Target, an ABM domain-containing protein from Comamonadaceae: MREALQTLETHTRTEVGCLEFTFFQALSNPDAFVLIETFSSQEALDLHMRLPHTQAFFKAQLVIGVDVESLG

Starting binder, a 120-residue nanobody: QVQLQESGGGLVQAGGSLRLSCAASGRTDSILYMAWFRQTPGKEREFVAAIYLSVDSTLYADSVKGRLTISRGNAKNTVSLQMNVLKPDDTAVYYCAALVIDNNRPYRYWGQGTQVTVSS

The two are predicted to dock like this:
């Protein structure tokens, strides 16, 4: 559900190395999302991947149809 | 709901060392990370180092890598910043910060700051 994406977005945006982390929802398909993310370095991204809020999101396995593109 | 108290600042010659300490009190069980920032007059606060307490992982600004080290202090809810090979450019007020997630909302708390002055 959208709440899980919002939680990940809110917690990730508090990370000191996160410059952008935003989900966008498709207008014609409300179950389809795109994530745009930017981290200050590879080190910051690697840390992000280990944090509890990130790990909790992956373990929930909520996402099948989301394409993730990292810009940075 | 979180109070931060810095200590350890002072005057030091270039090449010298200082160790800053920050103690958190109050509702400290929800702290995501503790961090150090610094500020010179006329500029915005600059990130220096952070430690994420749940995973005991650190992140540093490029300008301080290899010279400054953030770590947990001996006392609970205390962090230290070991500052080595100090340069005049490191002169600033150093602020301790804590980020708390409470009811899915972020709150940032700041200490009052401690002056570090590096003379040549």
């Amino acid at each position: 559900m959208r709440e899980a994406l919002q939680t990940l977005e809110t917690h990730t945006r508090t990370e000191v190395g996160c410059l952008e982390f935003t989900f966008f929802q498709a207008l014609s398909n409300p179950d389809a999302f795109v994530l745009i993310e930017t981290f200050s370095s590879q080190e910051a991204l690697d840390l992000h991947m280990r944090l509890p809020h990130t790990q909790a999101f992956f373990k929930a396995q909520l996402v099948i149809g989301v394409d993730v593109e990292s810009l940075g | 709901q979180v109070q931060l108290q810095e200590s350890g600042g002072g005057l030091v010659q270039a090449g010298g060392s200082l160790r800053l300490s920050c103690a958190a009190s109050g509702r400290t069980d929800s702290i995501l990370y503790m961090a150090w920032f610094r500020q010179t007059p006329g500029k915005e606060r600059e990130f220096v180092a952070a430690i994420y307490l749940s995973v005991d992982s650190t992140l540093y600004a490029d300008s301080v890598k290899g010279r400054l080290t953030i770590s947990r202090g001996n006392a609970k809810n205390t962090v230290s910043l070991q500052m080595n090979v100090l340069k005049p450019d490191d002169t600033a007020v150093y602020y301790c910060a804590a980020l708390v997630i409470d009811n899915n909302r972020p709150y940032r708390y700041w200490g009052q700051g401690t002056q570090v002055t590096v003379s040549s």

The site spans the target's helical residues Q6, T7, T10, H11, T14, E43, A44, L47, R50, P52 and H53, and its loop residues E15, V16, G17, S41 and L51. Numbering runs sequentially along each chain, not by an antibody scheme.

All structures and binding changes here come from computation, not experiment. Each mutant is compared with the parent sequence, the best design so far, and its swaps are kept only if it comes out ahead. Swaps are always in the binder.

## Mutant 1

Problem: What does L59W, in CDR2, do?

Solution: It is predicted to leave binding about the same. Neither the starting design nor the mutant docks convincingly, so the larger ring has no contacts to judge.

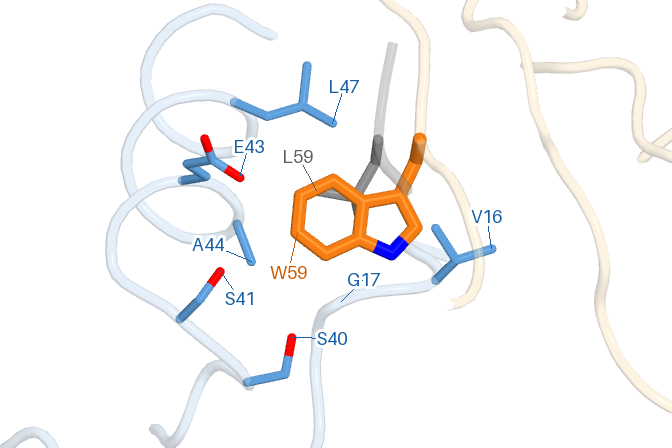
L59W near target E43, A44 and L47, with the old side chain gray, the new one orange and target residues blue. These views use one predicted model apiece and draw its polar contacts as dashes; only those that persist from model to model count as bonds in the text.

## Mutant 2

Problem: How does L59Y compare?

Solution: It performs on a par with the parent sequence in silico. Tyrosine, like tryptophan, leaves the binder's placement uncertain.

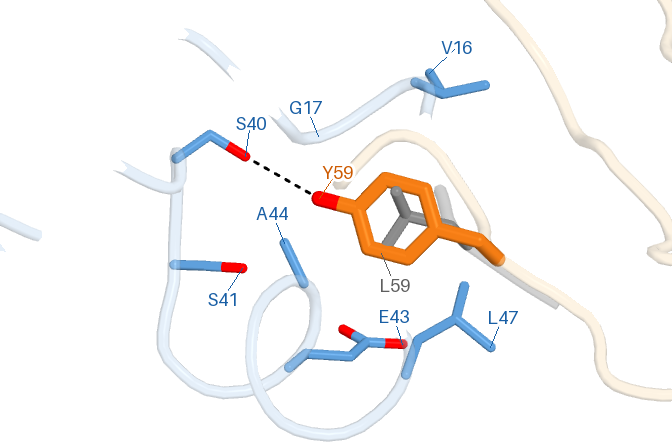
L59Y near target E43, A44 and L47.

## Mutant 3

Problem: What follows from L99A, in CDR3?

Solution: This swap is predicted to strengthen binding and is kept. A credible pose appears, although A99 only grazes target T14. So little contact cannot explain the gain; perhaps the smaller side chain lets the binder's loops settle.

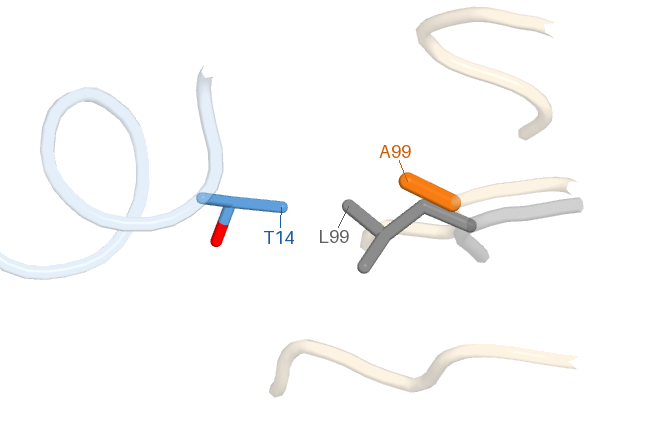
L99A near target T14.

## Mutant 4

Problem: How does V55I/A99N, in CDR2 and CDR3, fare?

Solution: Little change in binding is predicted. Where V55 skims target L47, R50 and L51, the longer I55 rests against R50 and L51. N99 remains marginal to target T14, and binder L32 loses its packing there. A gain and a loss may cancel.

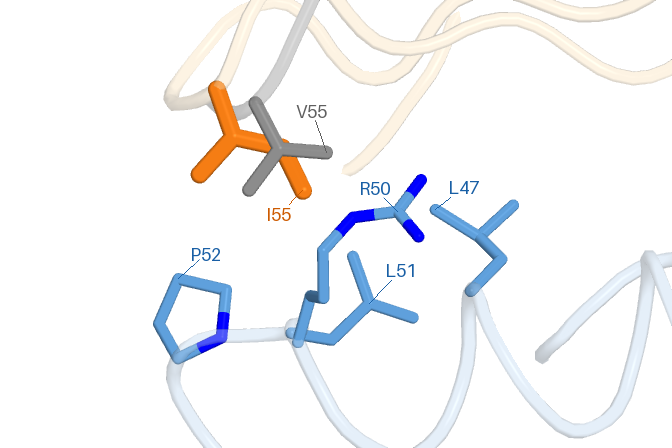
V55I with target L47, R50, L51 and P52.

## Mutant 5

Problem: What is the effect of Y33R/N104S, in CDR1 and CDR3?

Solution: The pair is predicted to destabilize the complex severely, leaving no reliable pose. In the parent sequence, Y33 hydrogen-bonds to the backbone of target T14 and lies against E15 and V16, while N104 merely brushes target T7, T10 and H11. Losing the ring is the likelier cause, though the swaps are not separated.

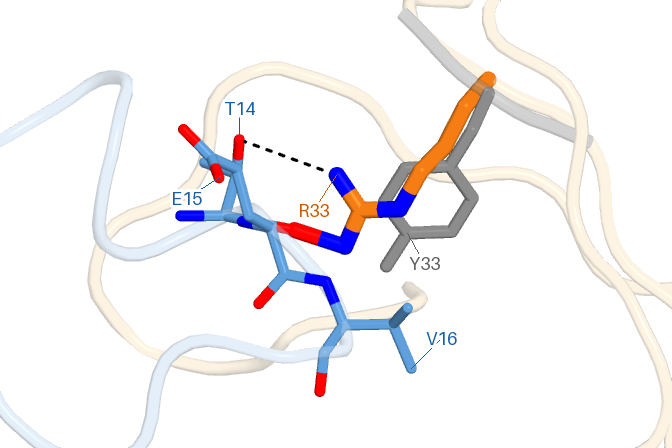
Y33R with target T14, E15 and V16.

## Mutant 6

Problem: What happens with Y52I/L59Q, both in CDR2?

Solution: The mutant is expected to be a far weaker binder. Y52 had covered target V16, L47 and L51 and hydrogen-bonded to the V16 backbone, a bond the isoleucine side chain cannot make. L59 had rested on target E43 and A44. The docking becomes uncertain, and either swap could be responsible.

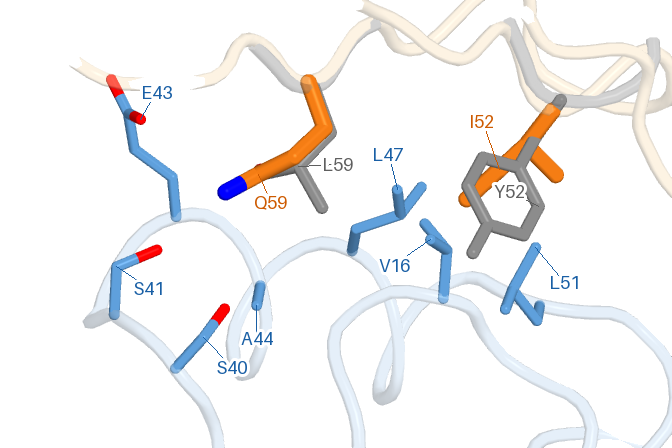
Y52I/L59Q laid onto the earlier design's pose, with target V16, E43, A44, L47 and L51.

## Mutant 7

Problem: What comes of S54T/R108S, in CDR2 and CDR3?

Solution: Predicted binding hardly moves. Serine and threonine at 54 both just reach target P52, and S108 gives up only arginine's faint touch on target T14. Both positions appear peripheral in this pose.

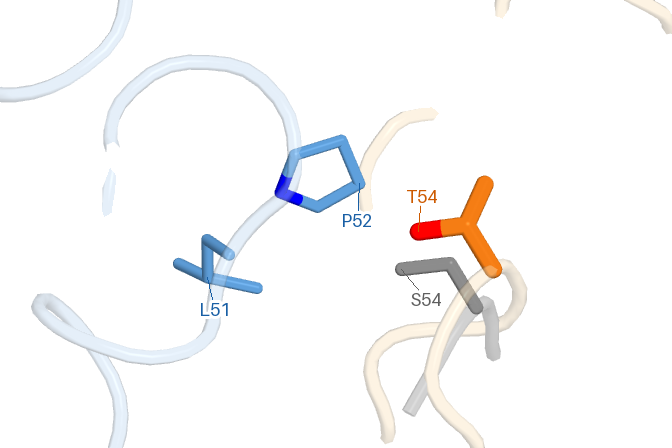
S54T with target L51 and P52.

## Mutant 8

Problem: How does Y33F/V55E, in CDR1 and CDR2, perform?

Solution: It underperforms badly in silico and has no dependable pose. Phenylalanine lacks the hydroxyl that presumably bonds to the target T14 backbone, and glutamate brings a charge near the target's nonpolar L47 and L51, albeit also near R50. Either could be costly.

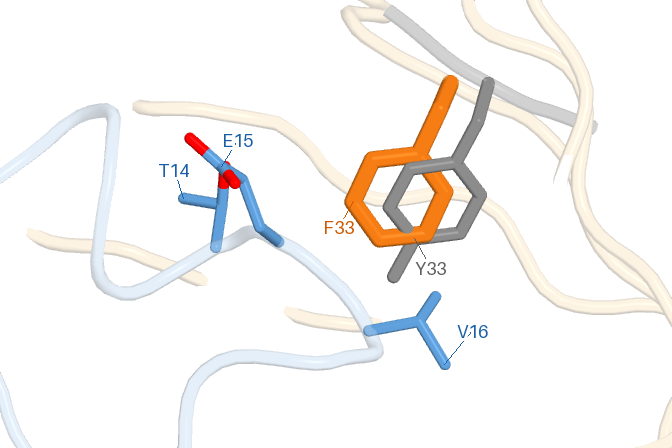
Y33F with target T14, E15 and V16.

## Mutant 9

Problem: What does V55I do alone?

Solution: It is predicted to stabilize the complex and joins L99A in the parent sequence. Isoleucine's extra carbon turns valine's glancing contacts into packing on target R50, L51 and P52, which offer hydrocarbon surface. This suggests that A99N offset the benefit in mutant 4.

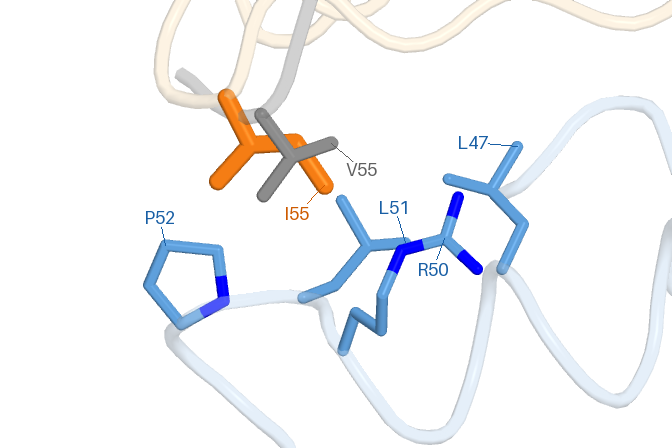
V55I with target L47, R50, L51 and P52.

## Mutant 10

Problem: What is the result of Y33W, in CDR1?

Solution: The mutant is expected to bind about as well as the parent sequence. W33 stays against target E15 but gives up V16 and the T14 backbone bond, and binder N104 comes away from target T10. The contacts do not explain why these losses are tolerated.

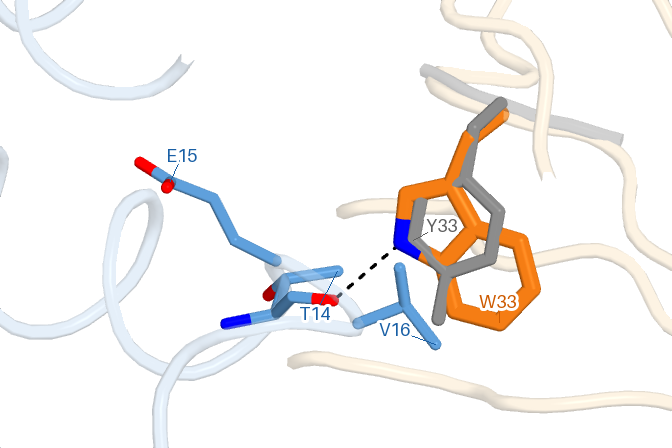
Y33W with target T14, E15 and V16.

## Mutant 11

Problem: How does L32N, in CDR1, affect the complex?

Solution: It is predicted to impair binding. Leucine's packing on target T14 gives way to a hydrogen bond with the same residue. That bond probably does not repay the lost nonpolar contact and the cost of taking an amide out of water.

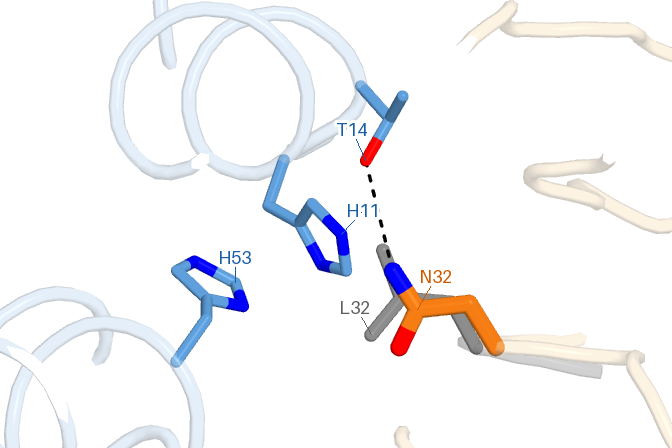
L32N with target H11, T14 and H53.

## Mutant 12

Problem: What does Y52K, in CDR2, do?

Solution: A drastic weakening of binding is predicted, with no trustworthy pose. Tyrosine spreads over target E15, V16, L47 and L51 and bonds to the V16 backbone. Lysine could in principle pair with E15, but a flexible, charged chain seems a poor substitute for a ring on this largely nonpolar patch.

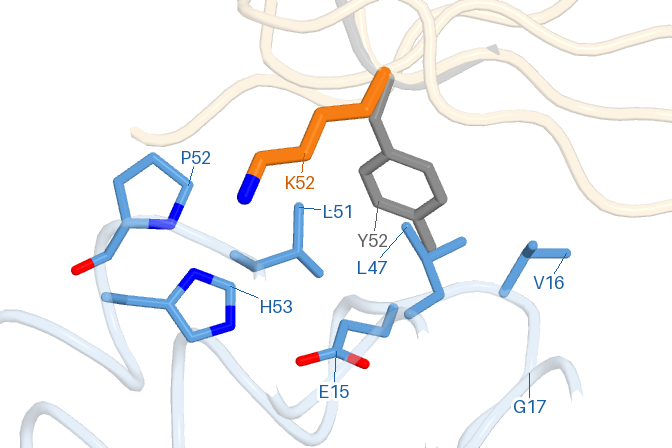
Y52K laid onto the earlier design's pose, with target E15, V16, L47 and L51.

## Mutant 13

Problem: How does L32M/I101V, in CDR1 and CDR3, fare?

Solution: It outperforms by a wide margin in silico, and both swaps are kept. L32 packed only on target T14, whereas M32 also reaches H11, E15 and H53. The smaller V101 holds target H11 and T14 but releases T10, and binder S54 takes over from I55 against target P52. Methionine's flexible reach is a plausible cause, but neither swap is tested alone.

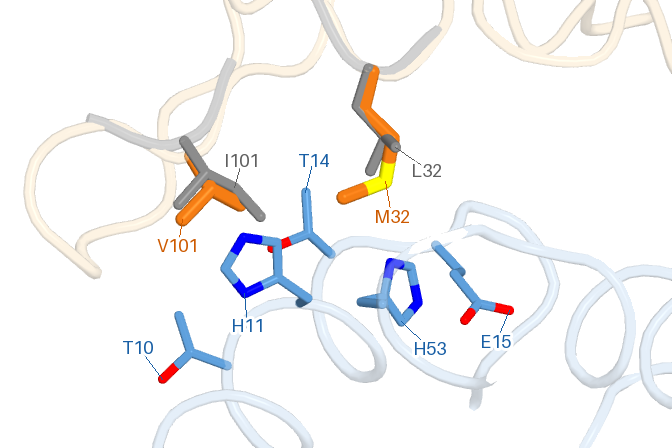
L32M/I101V with target T10, H11, T14, E15 and H53.

## Mutant 14

Problem: What follows from R105I, in CDR3?

Solution: Predicted binding is essentially unchanged. R105 only skirts target T10, and I105 makes no lasting contact, while binder P106 settles against T10. Position 105 seems to contribute little.

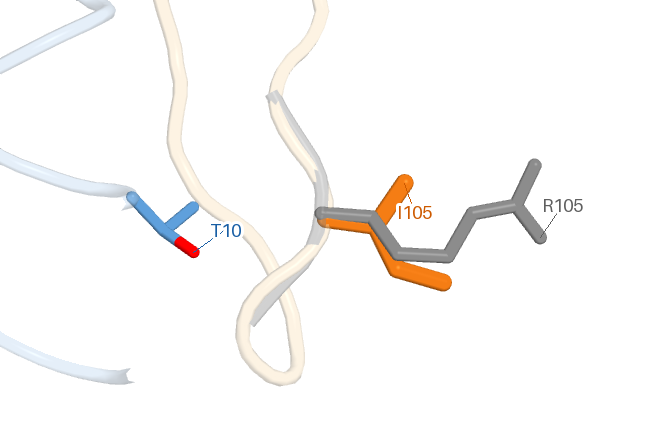
R105I near target T10.

## Mutant 15

Problem: What does Y33W do in the current parent sequence?

Solution: The mutant is expected to be a much weaker binder. W33 keeps the target T14 backbone bond and E15 contact, adds a bond and packing to T14, and trades V16 for L47 and L51. However, binder Y52 shifts toward target P52 and H53, losing E15 and its V16 backbone bond, and binder M32 loses H53. The bulkier ring apparently displaces its neighbors, so a swap tolerated before L32M/I101V is now costly.

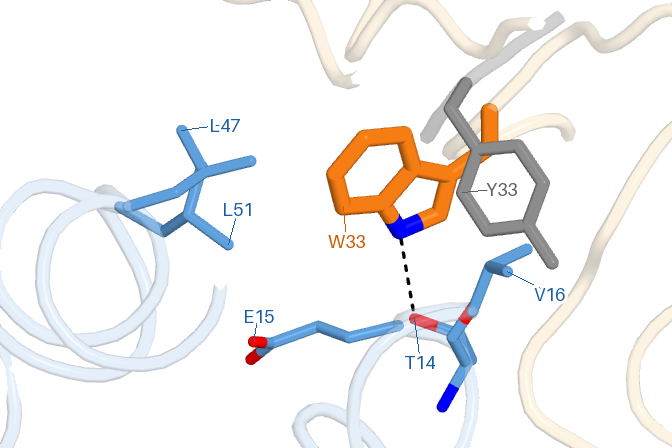
Y33W with target T14, E15, V16, L47 and L51.

## Mutant 16

Problem: How does Y33W/S57G, in CDR1 and CDR2, compare?

Solution: It is predicted to impair binding heavily. W33 makes the same contacts as in mutant 15, with the same losses at binder M32 and Y52. Glycine also forfeits serine's packing on target L47 and hydrogen bond to R50. Since Y33W alone does large damage, the cost of S57G is unclear.

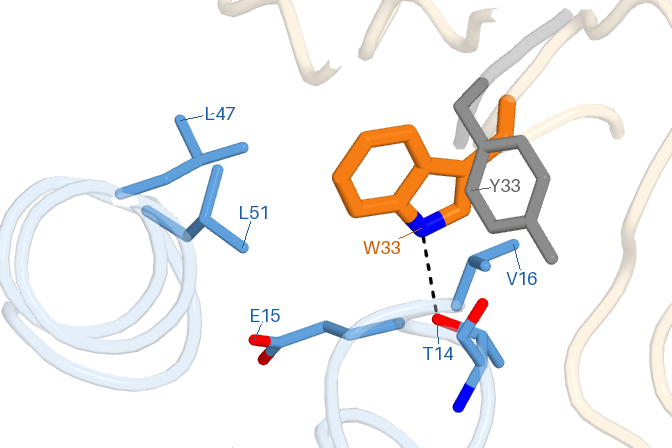
Y33W with target T14, E15, V16, L47 and L51.

## Mutant 17

Problem: What is the effect of P106Y/R108K, both in CDR3?

Solution: The complex is predicted to be strongly destabilized. Y106 presses on target T14, which proline only brushed, and K108 loses arginine's slight contact there. Binder M32 comes off target H11 and H53, and binder I55 replaces S54 on target P52. Since position 108 accepted serine in mutant 7, exchanging the rigid proline for a bulky ring is the likelier cause.

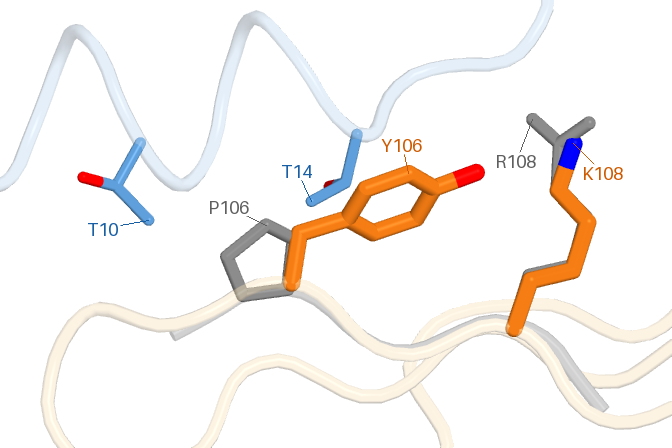
P106Y/R108K with target T10 and T14.

## Mutant 18

Problem: What happens with L59E, in CDR2?

Solution: It is predicted to weaken binding. Leucine lies against target E43 and A44, whereas glutamate moves to L47, perhaps repelled by E43's like charge. Binder Y33 gains packing on target T14, but binder Y52 loses its packing on V16.

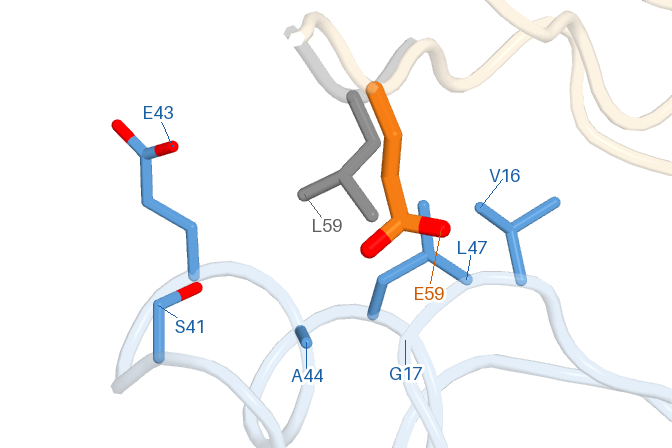
L59E with target E43, A44 and L47.

## Mutant 19

Problem: How does Y33F/V101E, in CDR1 and CDR3, perform?

Solution: It underperforms sharply in silico. F33 packs on target T14 and V16 but loses E15 and the T14 backbone bond. E101 exchanges packing on target H11 and T14 for a hydrogen bond to H11. Binder M32 loses T14 and H53, and new packing by binder A50 and P106 evidently does not compensate. The swaps' separate effects are unknown.

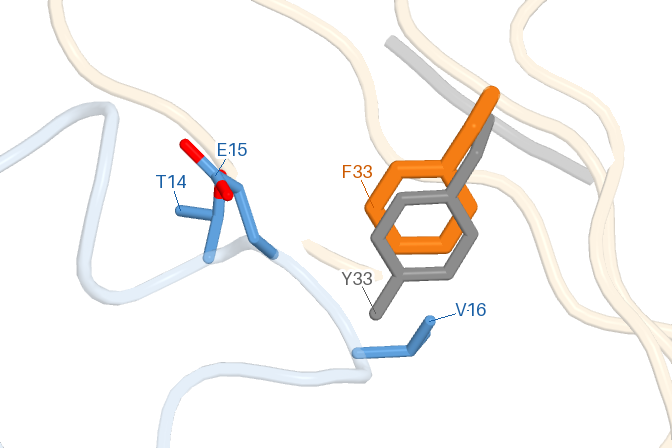
Y33F with target T14, E15 and V16.

## What the predictions favor

The best design is mutant 13, carrying L32M/V55I/L99A/I101V. It is expected to be a far stronger binder than the start, though its modelled interface is only moderately confident.

Final sequence: QVQLQESGGGLVQAGGSLRLSCAASGRTDSIMYMAWFRQTPGKEREFVAAIYLSIDSTLYADSVKGRLTISRGNAKNTVSLQMNVLKPDDTAVYYCAAAVVDNNRPYRYWGQGTQVTVSS

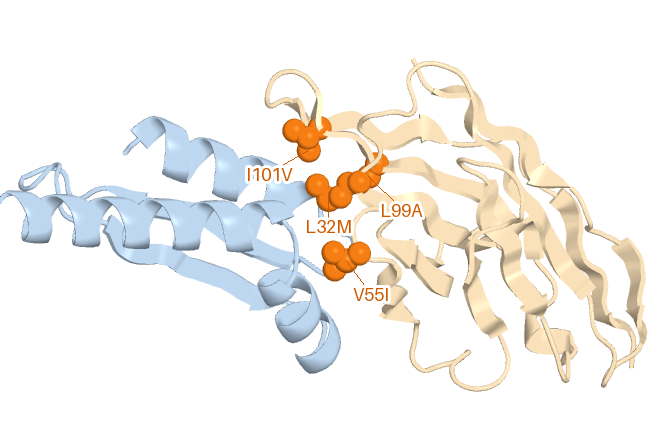
The final complex, with the target pale blue, the binder pale orange and side chains that differ from the start as orange spheres.

The predictions favor tyrosines at binder positions 33 and 52, whose rings cover the target's E15 and V16 and which hydrogen-bond to the T14 and V16 backbone. Around them, moderately sized nonpolar side chains fit best: M32 and V101 on target H11 and T14, I55 on target R50 and L51, and L59 on target E43 and A44. Position 99 does best as a small alanine.

In the model, binder S57 hydrogen-bonds to target R50 and binder K65 forms a salt bridge with target E43. Binder F47, S54 and N104 pack on target V16, P52 and T10, respectively. None of these is tested alone.

The predictions disfavor asparagine at binder position 32, lysine at 52, glutamate at 59 and, once M32 and V101 are present, tryptophan at 33. Combined swaps also cast doubt on glutamate at 55 or 101 and tyrosine at 106. Added contacts or hydrogen bonds appear to be a poor bargain when they disturb M32 and the two tyrosines.